Engineer: The target is a HEAT repeat protein from Sediminitomix flava: MILSTHSNAQNDSIVLEIIEYDVDAEEFQIDRENMKATGLVGFGCSYDGMSSDEVMSLENLIWDKRFNEIALLLNSKNTANRFLSVITIEKLIEEGLYSANESELETIEDNYKSNLYTNTCSGCTFFEKASLQELLNSDNEHLIRRQAILWLKQRINRKFIRSVKKNRK

The starting minibinder is: MSFFLFYFLNLLSQGLKEENFKKARKEANIVELELIFEEDGLFIYKAYFKDPDDGEEYAVAEIAYDEEEDLYILMGYFGPEKR

Folding the sequences together gives this model.
């Protein structure tokens, strides 16, 4: 089932067209099937709703306030860790919880240009590969990027921010 | 998983404006929508679906609503549960 031909703005219209549409799925998937990908970015990928190992590990680092260790993942050989650490460090900087050095800022910029791939999933039915460049630059249009933005809002919420700043007193 | 539930999850994974969510929700047969987090225009719901293929079990998903963007989006799908 292919939803991308009209996916940009009109999901209701896409539902009606898919019901009547005869789709050649082979041509649709050619560009991504042979990409090597490392890691998995998923916020709910199993029957139990578990996040991927990479997401769970990063959640633990956030909860434990081990921000320097998150920054080390900017250079990870695991592409999922690169993605997750970039967005998390950027959120921490935005909220005044982390000051990145010049090397870390340069690495973040490099990741925004990177053609490295990670696996992604949402639920039990959506699995695809995505490049760092695609995920980081997609803003609100890529499911995984959108989920990651909401995940950060939930994990780095006002209560958490106050907790970090209180401990610095 | 029923055909309509699969379609609904697929649409939700791409994001649905509230008007379209309401239409799709009726076909997905959501029996309960429990608010589990709210802050700054972000709402996260735990949604229970009656899946006709599973008898008395419910499919469960987490659904975020981003008020600023007016989008419901799938955060996770947990499969059938007894609730």
């Amino acid at each position: 089932m292919i939803l991308s031909t009209h996916s940009n703005a009109q999901n209701d219209s896409i539902v009606l067209e898919i019901i009547e549409y005869d789709v050649d799925a082979e041509e649709f998937q050619i560009d991504r099937e042979n990409m090597k990908a490392t890691g998995l970015v998923g916020f709910g990928c199993s029957y139990d709703g578990m996040s991927s190992d990479e997401v769970m590990s990063l959640e633990n680092l956030i909860w434990d306030k081990r921000f320097n260790e998150i920054a080390l993942l900017l250079n990870s050989k695991n592409t999922a860790n690169r993605f997750l650490s970039v967005i998390t460090i950027e959120k921490l900087i935005e909220e005044g919880l982390y000051s990145a050095n010049e090397s870390e800022l340069e690495t973040i910029e490099d990741n925004y240009k990177s053609n490295l791939y990670t696996n992604t999933c949402s639920g039990c039915t959506f699995f695809e590969k995505a490049s760092l460049q695609e995920l980081l630059n997609s803003d609100n249009e890529h499911l995984i990027r959108r989920q990651a933005i909401l995940w950060l809002k939930q994990r780095i919420n006002r209560k958490f921010i106050r907790s970090v700043k209180k401990n610095r007193k | 998983m029923s055909f309509f539930l699969f379609y609904f999850l697929n649409l939700l994974s791409q994001g649905l404006k509230e008007e379209n969510f309401k239409k799709a929700r009726k076909e997905a047969n959501i029996v309960e929508l429990e608010l589990i987090f709210e802050e700054d225009g972000l709402f996260i719901y735990k949604a229970y679906f009656k899946d006709p293929d599973d008898g008395e079990e419910y499919a469960v998903a987490e659904i975020a609503y981003d008020e600023e963007e007016d989008l419901y989006i799938l955060m996770g799908y947990f499969g059938p549960e007894k609730r």

Analyst: All structures and binding effects discussed here are computed, not measured.

Engineer: Assume S13A+E69D+L74E were introduced into the binder. Its S13, in helix 1, rests on target F126, loop residue E69 grazes target N140, and L74, in strand 4, makes a backbone hydrogen bond to target Q147. Is binding predicted to drop?

Analyst: No, it's predicted to stay level, so the starting design remains our template. E74 keeps that backbone bond and adds a hydrogen bond to target G123, while A13 only brushes the target and D69 loses touch. Gains and losses may cancel.

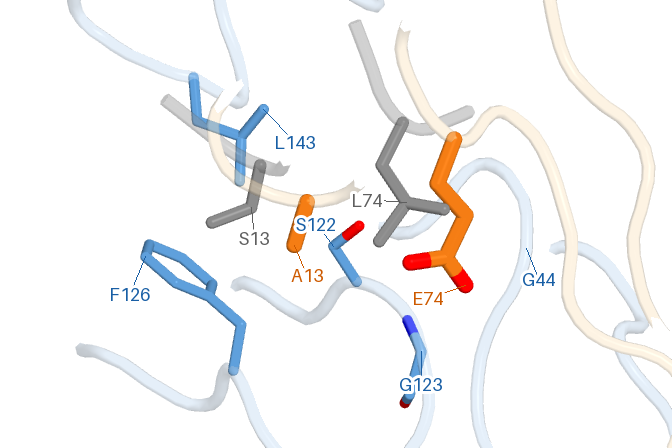
L74E and S13A near target S122, G123 and F126, with old side chains gray, new ones orange and target residues blue. In every panel, a dashed line is a polar contact in that particular model; the text follows the consensus of the predictions, so the two can differ.

Engineer: Binder L42, in strand 2, lies against target L150 and K153; L11 and Q14, in helix 1, have no stable partners. Is L11V+Q14N+L42M likely to make the binder stickier?

Analyst: No, likely less sticky, with no reliable binding pose. Flexible methionine may fit that helical surface less well than leucine, though the other mutations could contribute.

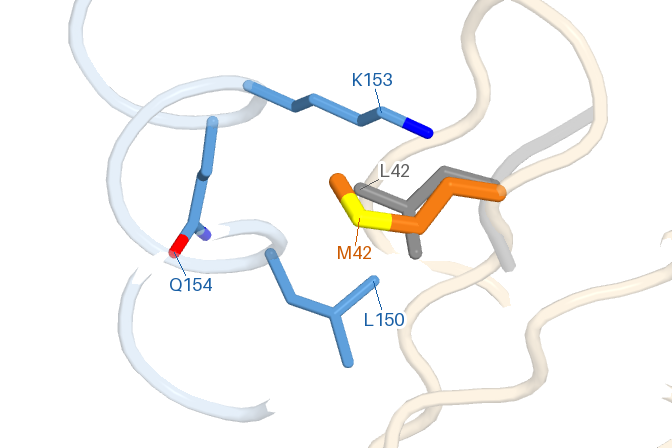
L42M beside target L150, K153 and Q154.

Engineer: Binder D66, in strand 3, touches target L150, and I73, in strand 4, touches target R146 and Q147. Does binding get worse or better with D66Y+I73N?

Analyst: Much worse, most likely, and the binder's placement becomes uncertain. Tyrosine may crowd L150, or polar asparagine may suit its partly nonpolar surroundings poorly.

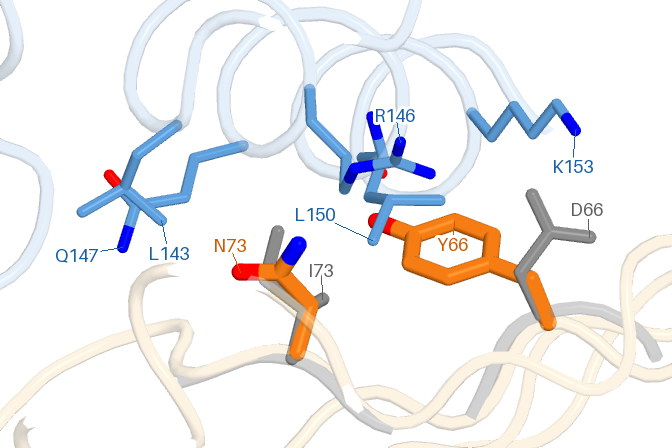
I73N and D66Y laid onto the earlier pose, near target R146, Q147 and L150.

Engineer: Would you expect L9N+L42F to help? Binder L9, in helix 1, has no lasting contact, while L42 meets target L150 and K153.

Analyst: No, it should hinder engagement, and no convincing pose emerges. The aromatic ring may be too bulky there, or asparagine may weaken the binder's helix.

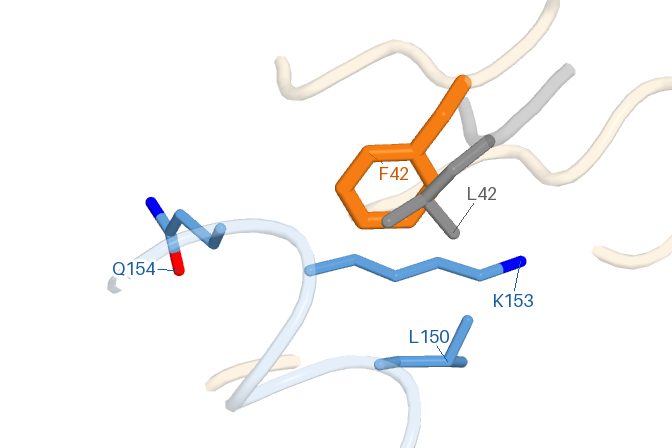
L42F beside target L150, K153 and Q154.

Engineer: Assume L9F+Q14N+K23E, the last in helix 2. None of these binder residues holds the target steadily. Is binding predicted to drop?

Analyst: No, it's predicted to stay level, and the template stands. F9 skims target G123 and C124, N14 skims target L143, and E23 stays clear. Such glancing contacts probably add little.

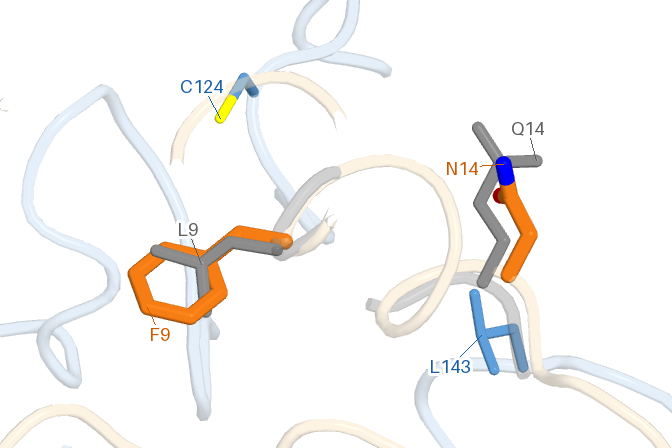
Q14N and L9F near target C124 and L143, with the old binder laid onto the new pose.

Engineer: Is S13A+E67K likely to make it stickier? Binder S13 sits on target F126, and loop residue E67 has no regular partner.

Analyst: Yes, likely stickier, and this becomes the template. A13 settles against target S122, while K67 stays unengaged. The contacts don't explain the gain, and S13A also appeared in a neutral trial.

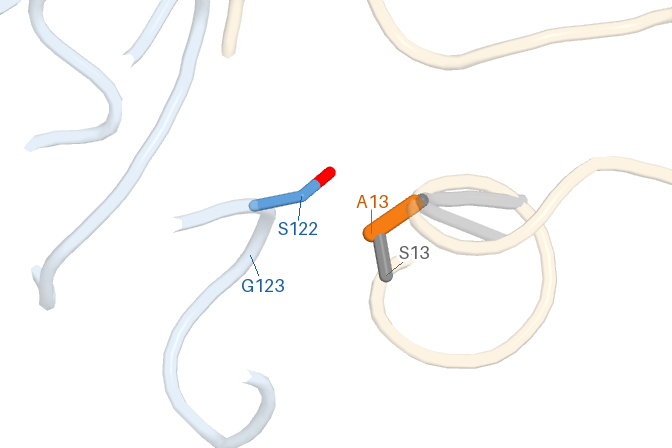
S13A near target S122 and G123, with the old binder laid onto the new pose.

Engineer: Binder A13 now meets target S122, I44 in strand 2 meets target Q154, and I73 meets target L143 and Q147. Is binding worse or better with A13S+I44V+I73A?

Analyst: Better, most likely, so all three carry forward. S13 makes a backbone hydrogen bond to S122, V44 retains Q154, and A73 scarcely reaches the target. In strand 4, binder M75 gains target F43, and binder Y77 gains target G44 and S46. Smaller side chains may let that strand settle closer.

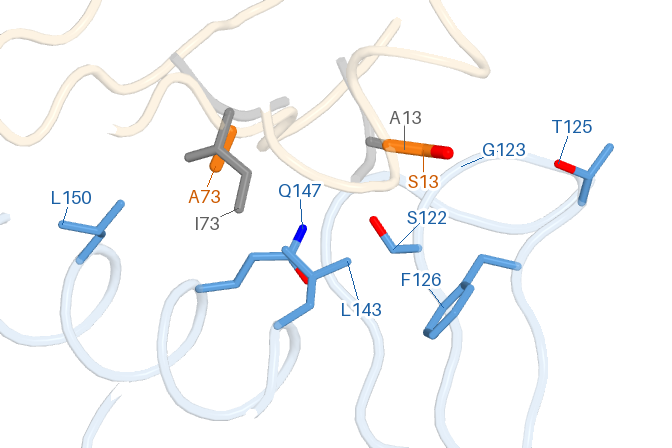
A13S and I73A near target S122, L143, Q147 and L150.

Engineer: Would you expect N10Q+F37Y+E69S to help? Binder N10, in helix 1, hydrogen-bonds to target T125, and E69 to target N140. Binder F37, in strand 1, covers target Q154 and N157.

Analyst: No, it should hinder engagement severely, leaving no dependable pose. Glutamine may overshoot T125 and serine fall short of N140, but the added hydroxyl at 37 could also matter.

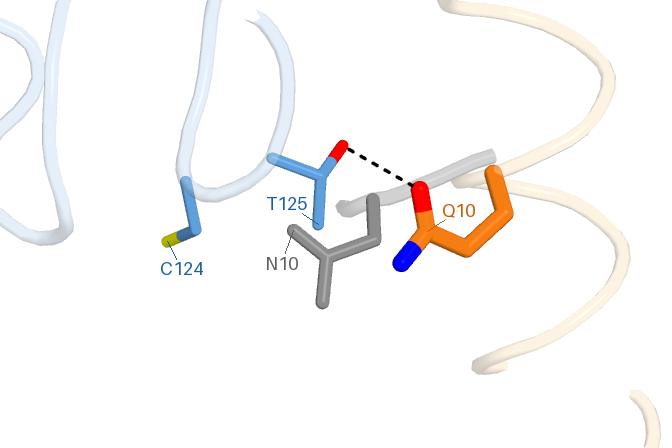
N10Q beside target C124 and T125.

Engineer: Assume F6Q+E39M+A64L. Binder F6, in helix 1, leans on target C124. Its E39, in strand 1, contacts target N157 and hydrogen-bonds to the R158 backbone, and its A64, in strand 3, grazes target L150. Is binding predicted to drop?

Analyst: Yes, predicted to drop sharply, with no trustworthy pose. Losing both an aromatic contact and an acid near the positive R158 could explain it.

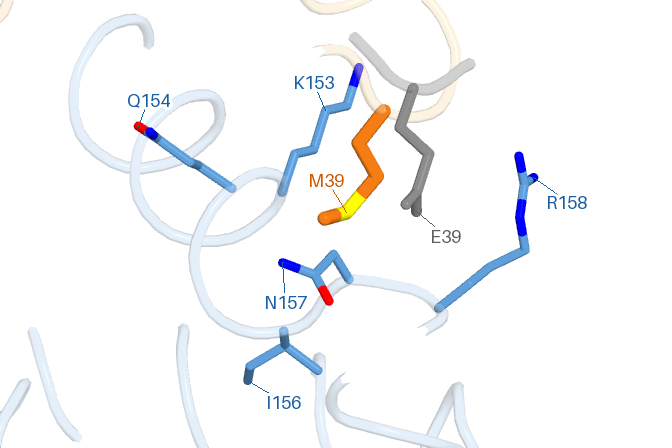
E39M laid onto the earlier pose, near target K153, N157 and R158.

Engineer: Binder Y77 lies across target G44, C45, G49 and G123 and hydrogen-bonds to the S46 backbone. Binder N10 bonds to target T125, and D66 touches target L150. Is N10S+D66Q+Y77E likely to be stickier?

Analyst: No, likely far less sticky, and the pose is unresolved. Glycine-rich loops expose backbone that a flat ring can cover, so I suspect the tyrosine's loss, though it isn't isolated.

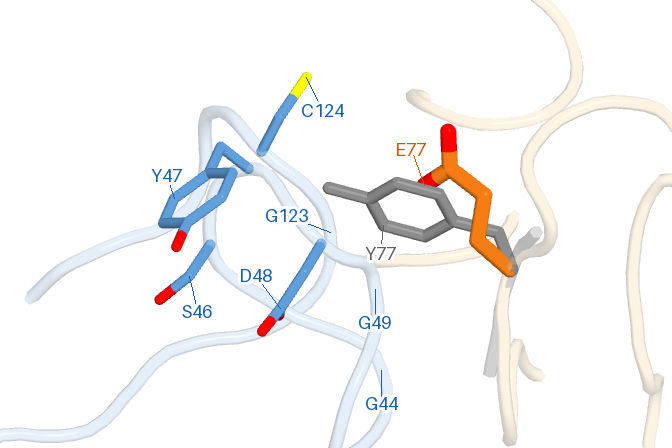
Y77E laid onto the earlier pose, near target G44, S46, G49 and G123.

Engineer: Does binding get worse or better with S13A+A64Y+A73I? Binder S13 has its backbone bond to target S122, while A64 and A73 both just brush target L150.

Analyst: Better, most likely, making this the template. A13 keeps the bond and adds target F126, and I73 regains target L143 and Q147. Y64 spans target L150 and Q154 and hydrogen-bonds to R155. Tyrosine plausibly fills unused space while offering a polar tip, but the three mutations share the credit.

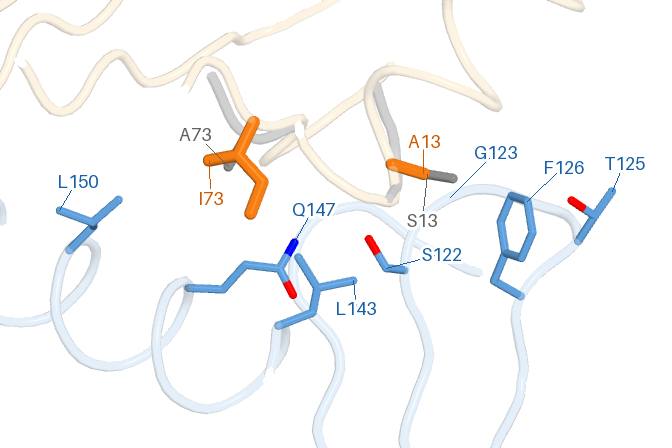
S13A and A73I near target S122, F126, L143 and Q147.

Engineer: Would you expect D40Y+L71Y+I73L to help? Binder loop residue D40 forms a salt bridge with target R158. In strand 4, L71 touches target R146, and I73 touches target L143 and Q147.

Analyst: No, it should hinder engagement greatly. Y40 hydrogen-bonds to R158 but cannot pair with its charge. Y71 keeps R146, L73 shifts off L143, and binder A13 and Q14 lose target F126. The missing salt bridge and altered seating probably both cost.

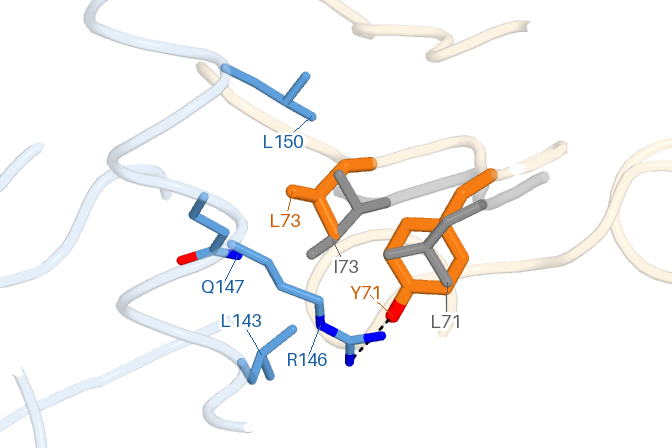
I73L and L71Y near target L143, R146, Q147 and L150.

Engineer: Assume A13E+L74M. Binder A13 holds target S122 and F126, and L74 bonds through its backbone to target Q147. Is binding predicted to drop?

Analyst: Yes, predicted to drop steeply. M74 keeps the backbone bond, and E13 hydrogen-bonds to target C124 and T125. However, binder N10 loses its bond to T125, and binder Q14 leaves F126. The longer glutamate seems to displace its neighbors.

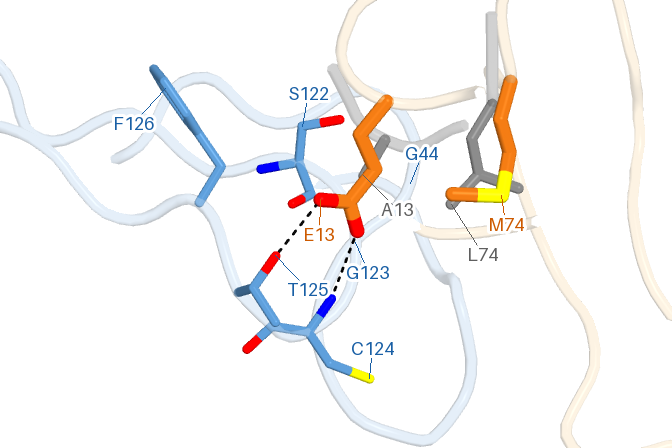
A13E and L74M near target S122, C124, T125 and F126.

Engineer: Is L42A+L71S+I73L likely to be stickier? Binder L42 covers target L150, K153 and Q154, L71 meets target R146, and I73 meets target L143 and Q147.

Analyst: No, likely much less sticky. A42 retains only K153, while S71 and L73 both engage R146. Binder D66 gains a salt bridge there, but D40 loses its own, and the hold on target F126 loosens. New polar contacts apparently cannot replace the lost packing.

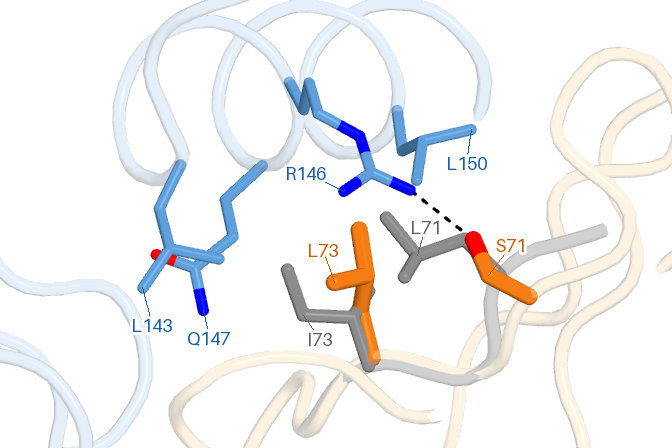
I73L and L71S near target L143, R146 and Q147, with the old binder laid onto the new pose.

Engineer: Binder A13 and Q14 both rest on target F126, and L71 on target R146. Is binding worse or better with A13L+Q14I+L71W?

Analyst: Worse, most likely. L13 turns to target G44 and G123, I14 hardly touches anything, and W71 spreads over target L143, R146 and L150. The bonds from binder N10 to target T125 and binder L74 to target Q147 disappear, suggesting that the bulk shifts the binder.

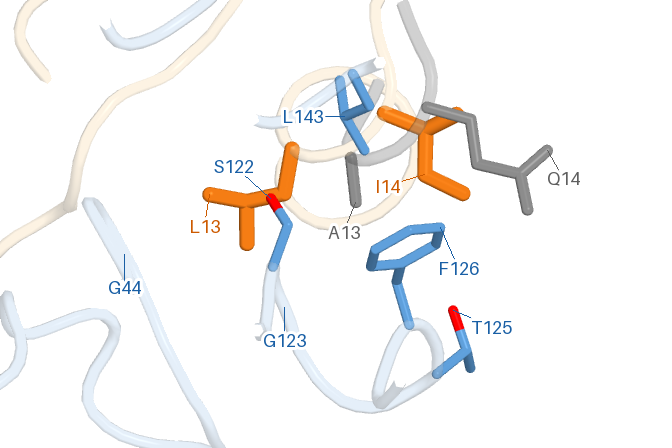
A13L and Q14I near target G44, G123, T125 and F126.

Engineer: Would you expect F37L+L42W+L71D to help? Binder F37 covers target Q154 and N157, L42 covers target L150, K153 and Q154, and L71 meets target R146.

Analyst: No, it should hinder engagement badly, with no credible pose. Tryptophan may overfill leucine's place, while the other mutations shrink nonpolar surfaces.

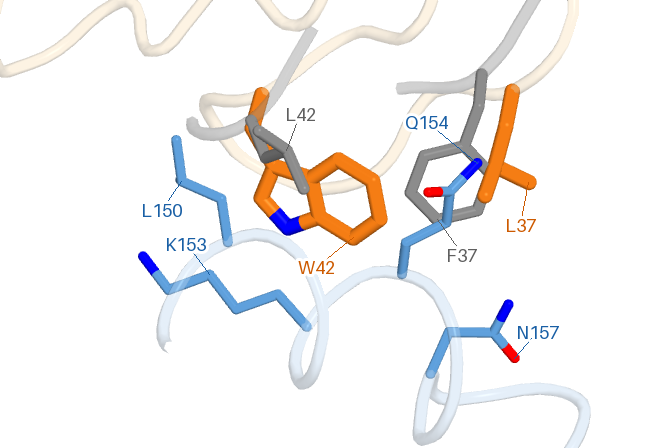
L42W and F37L near target L150, K153, Q154 and N157.

Engineer: Which design is best overall?

Analyst: The template carrying S13A+I44V+A64Y+E67K relative to the start. It has a confident modelled interface and is predicted to bind far better. Its sequence is: MSFFLFYFLNLLAQGLKEENFKKARKEANIVELELIFEEDGLFVYKAYFKDPDDGEEYAVAEIYYDKEEDLYILMGYFGPEKR

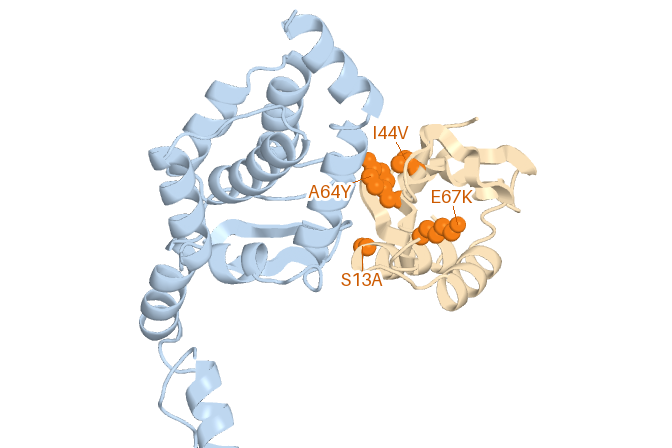
The final complex, with the target pale blue, the binder pale orange and side chains differing from the start as orange spheres.

Engineer: What does this target want from a binder?

Analyst: The predictions favor mostly nonpolar and aromatic side chains along the target helix from L143 to R155: binder F37, L42, Y64, L71, I73 and M75, although alanine also serves at 73. At the helix's end, they favor acidic E39 and D40 beside target R158. Binder Y77 supplies a flat ring over the target's glycine-rich loops. Against target S122 to F126, the preference is for aromatic F6, hydrogen-bonding N10, Q14 and a small alanine or serine at 13.

They disfavor large residues at 13, replacing leucine at 42 or 71, leucine at 73, and giving up the acids or Y77. These preferences are inferences, since the mutations always come in groups.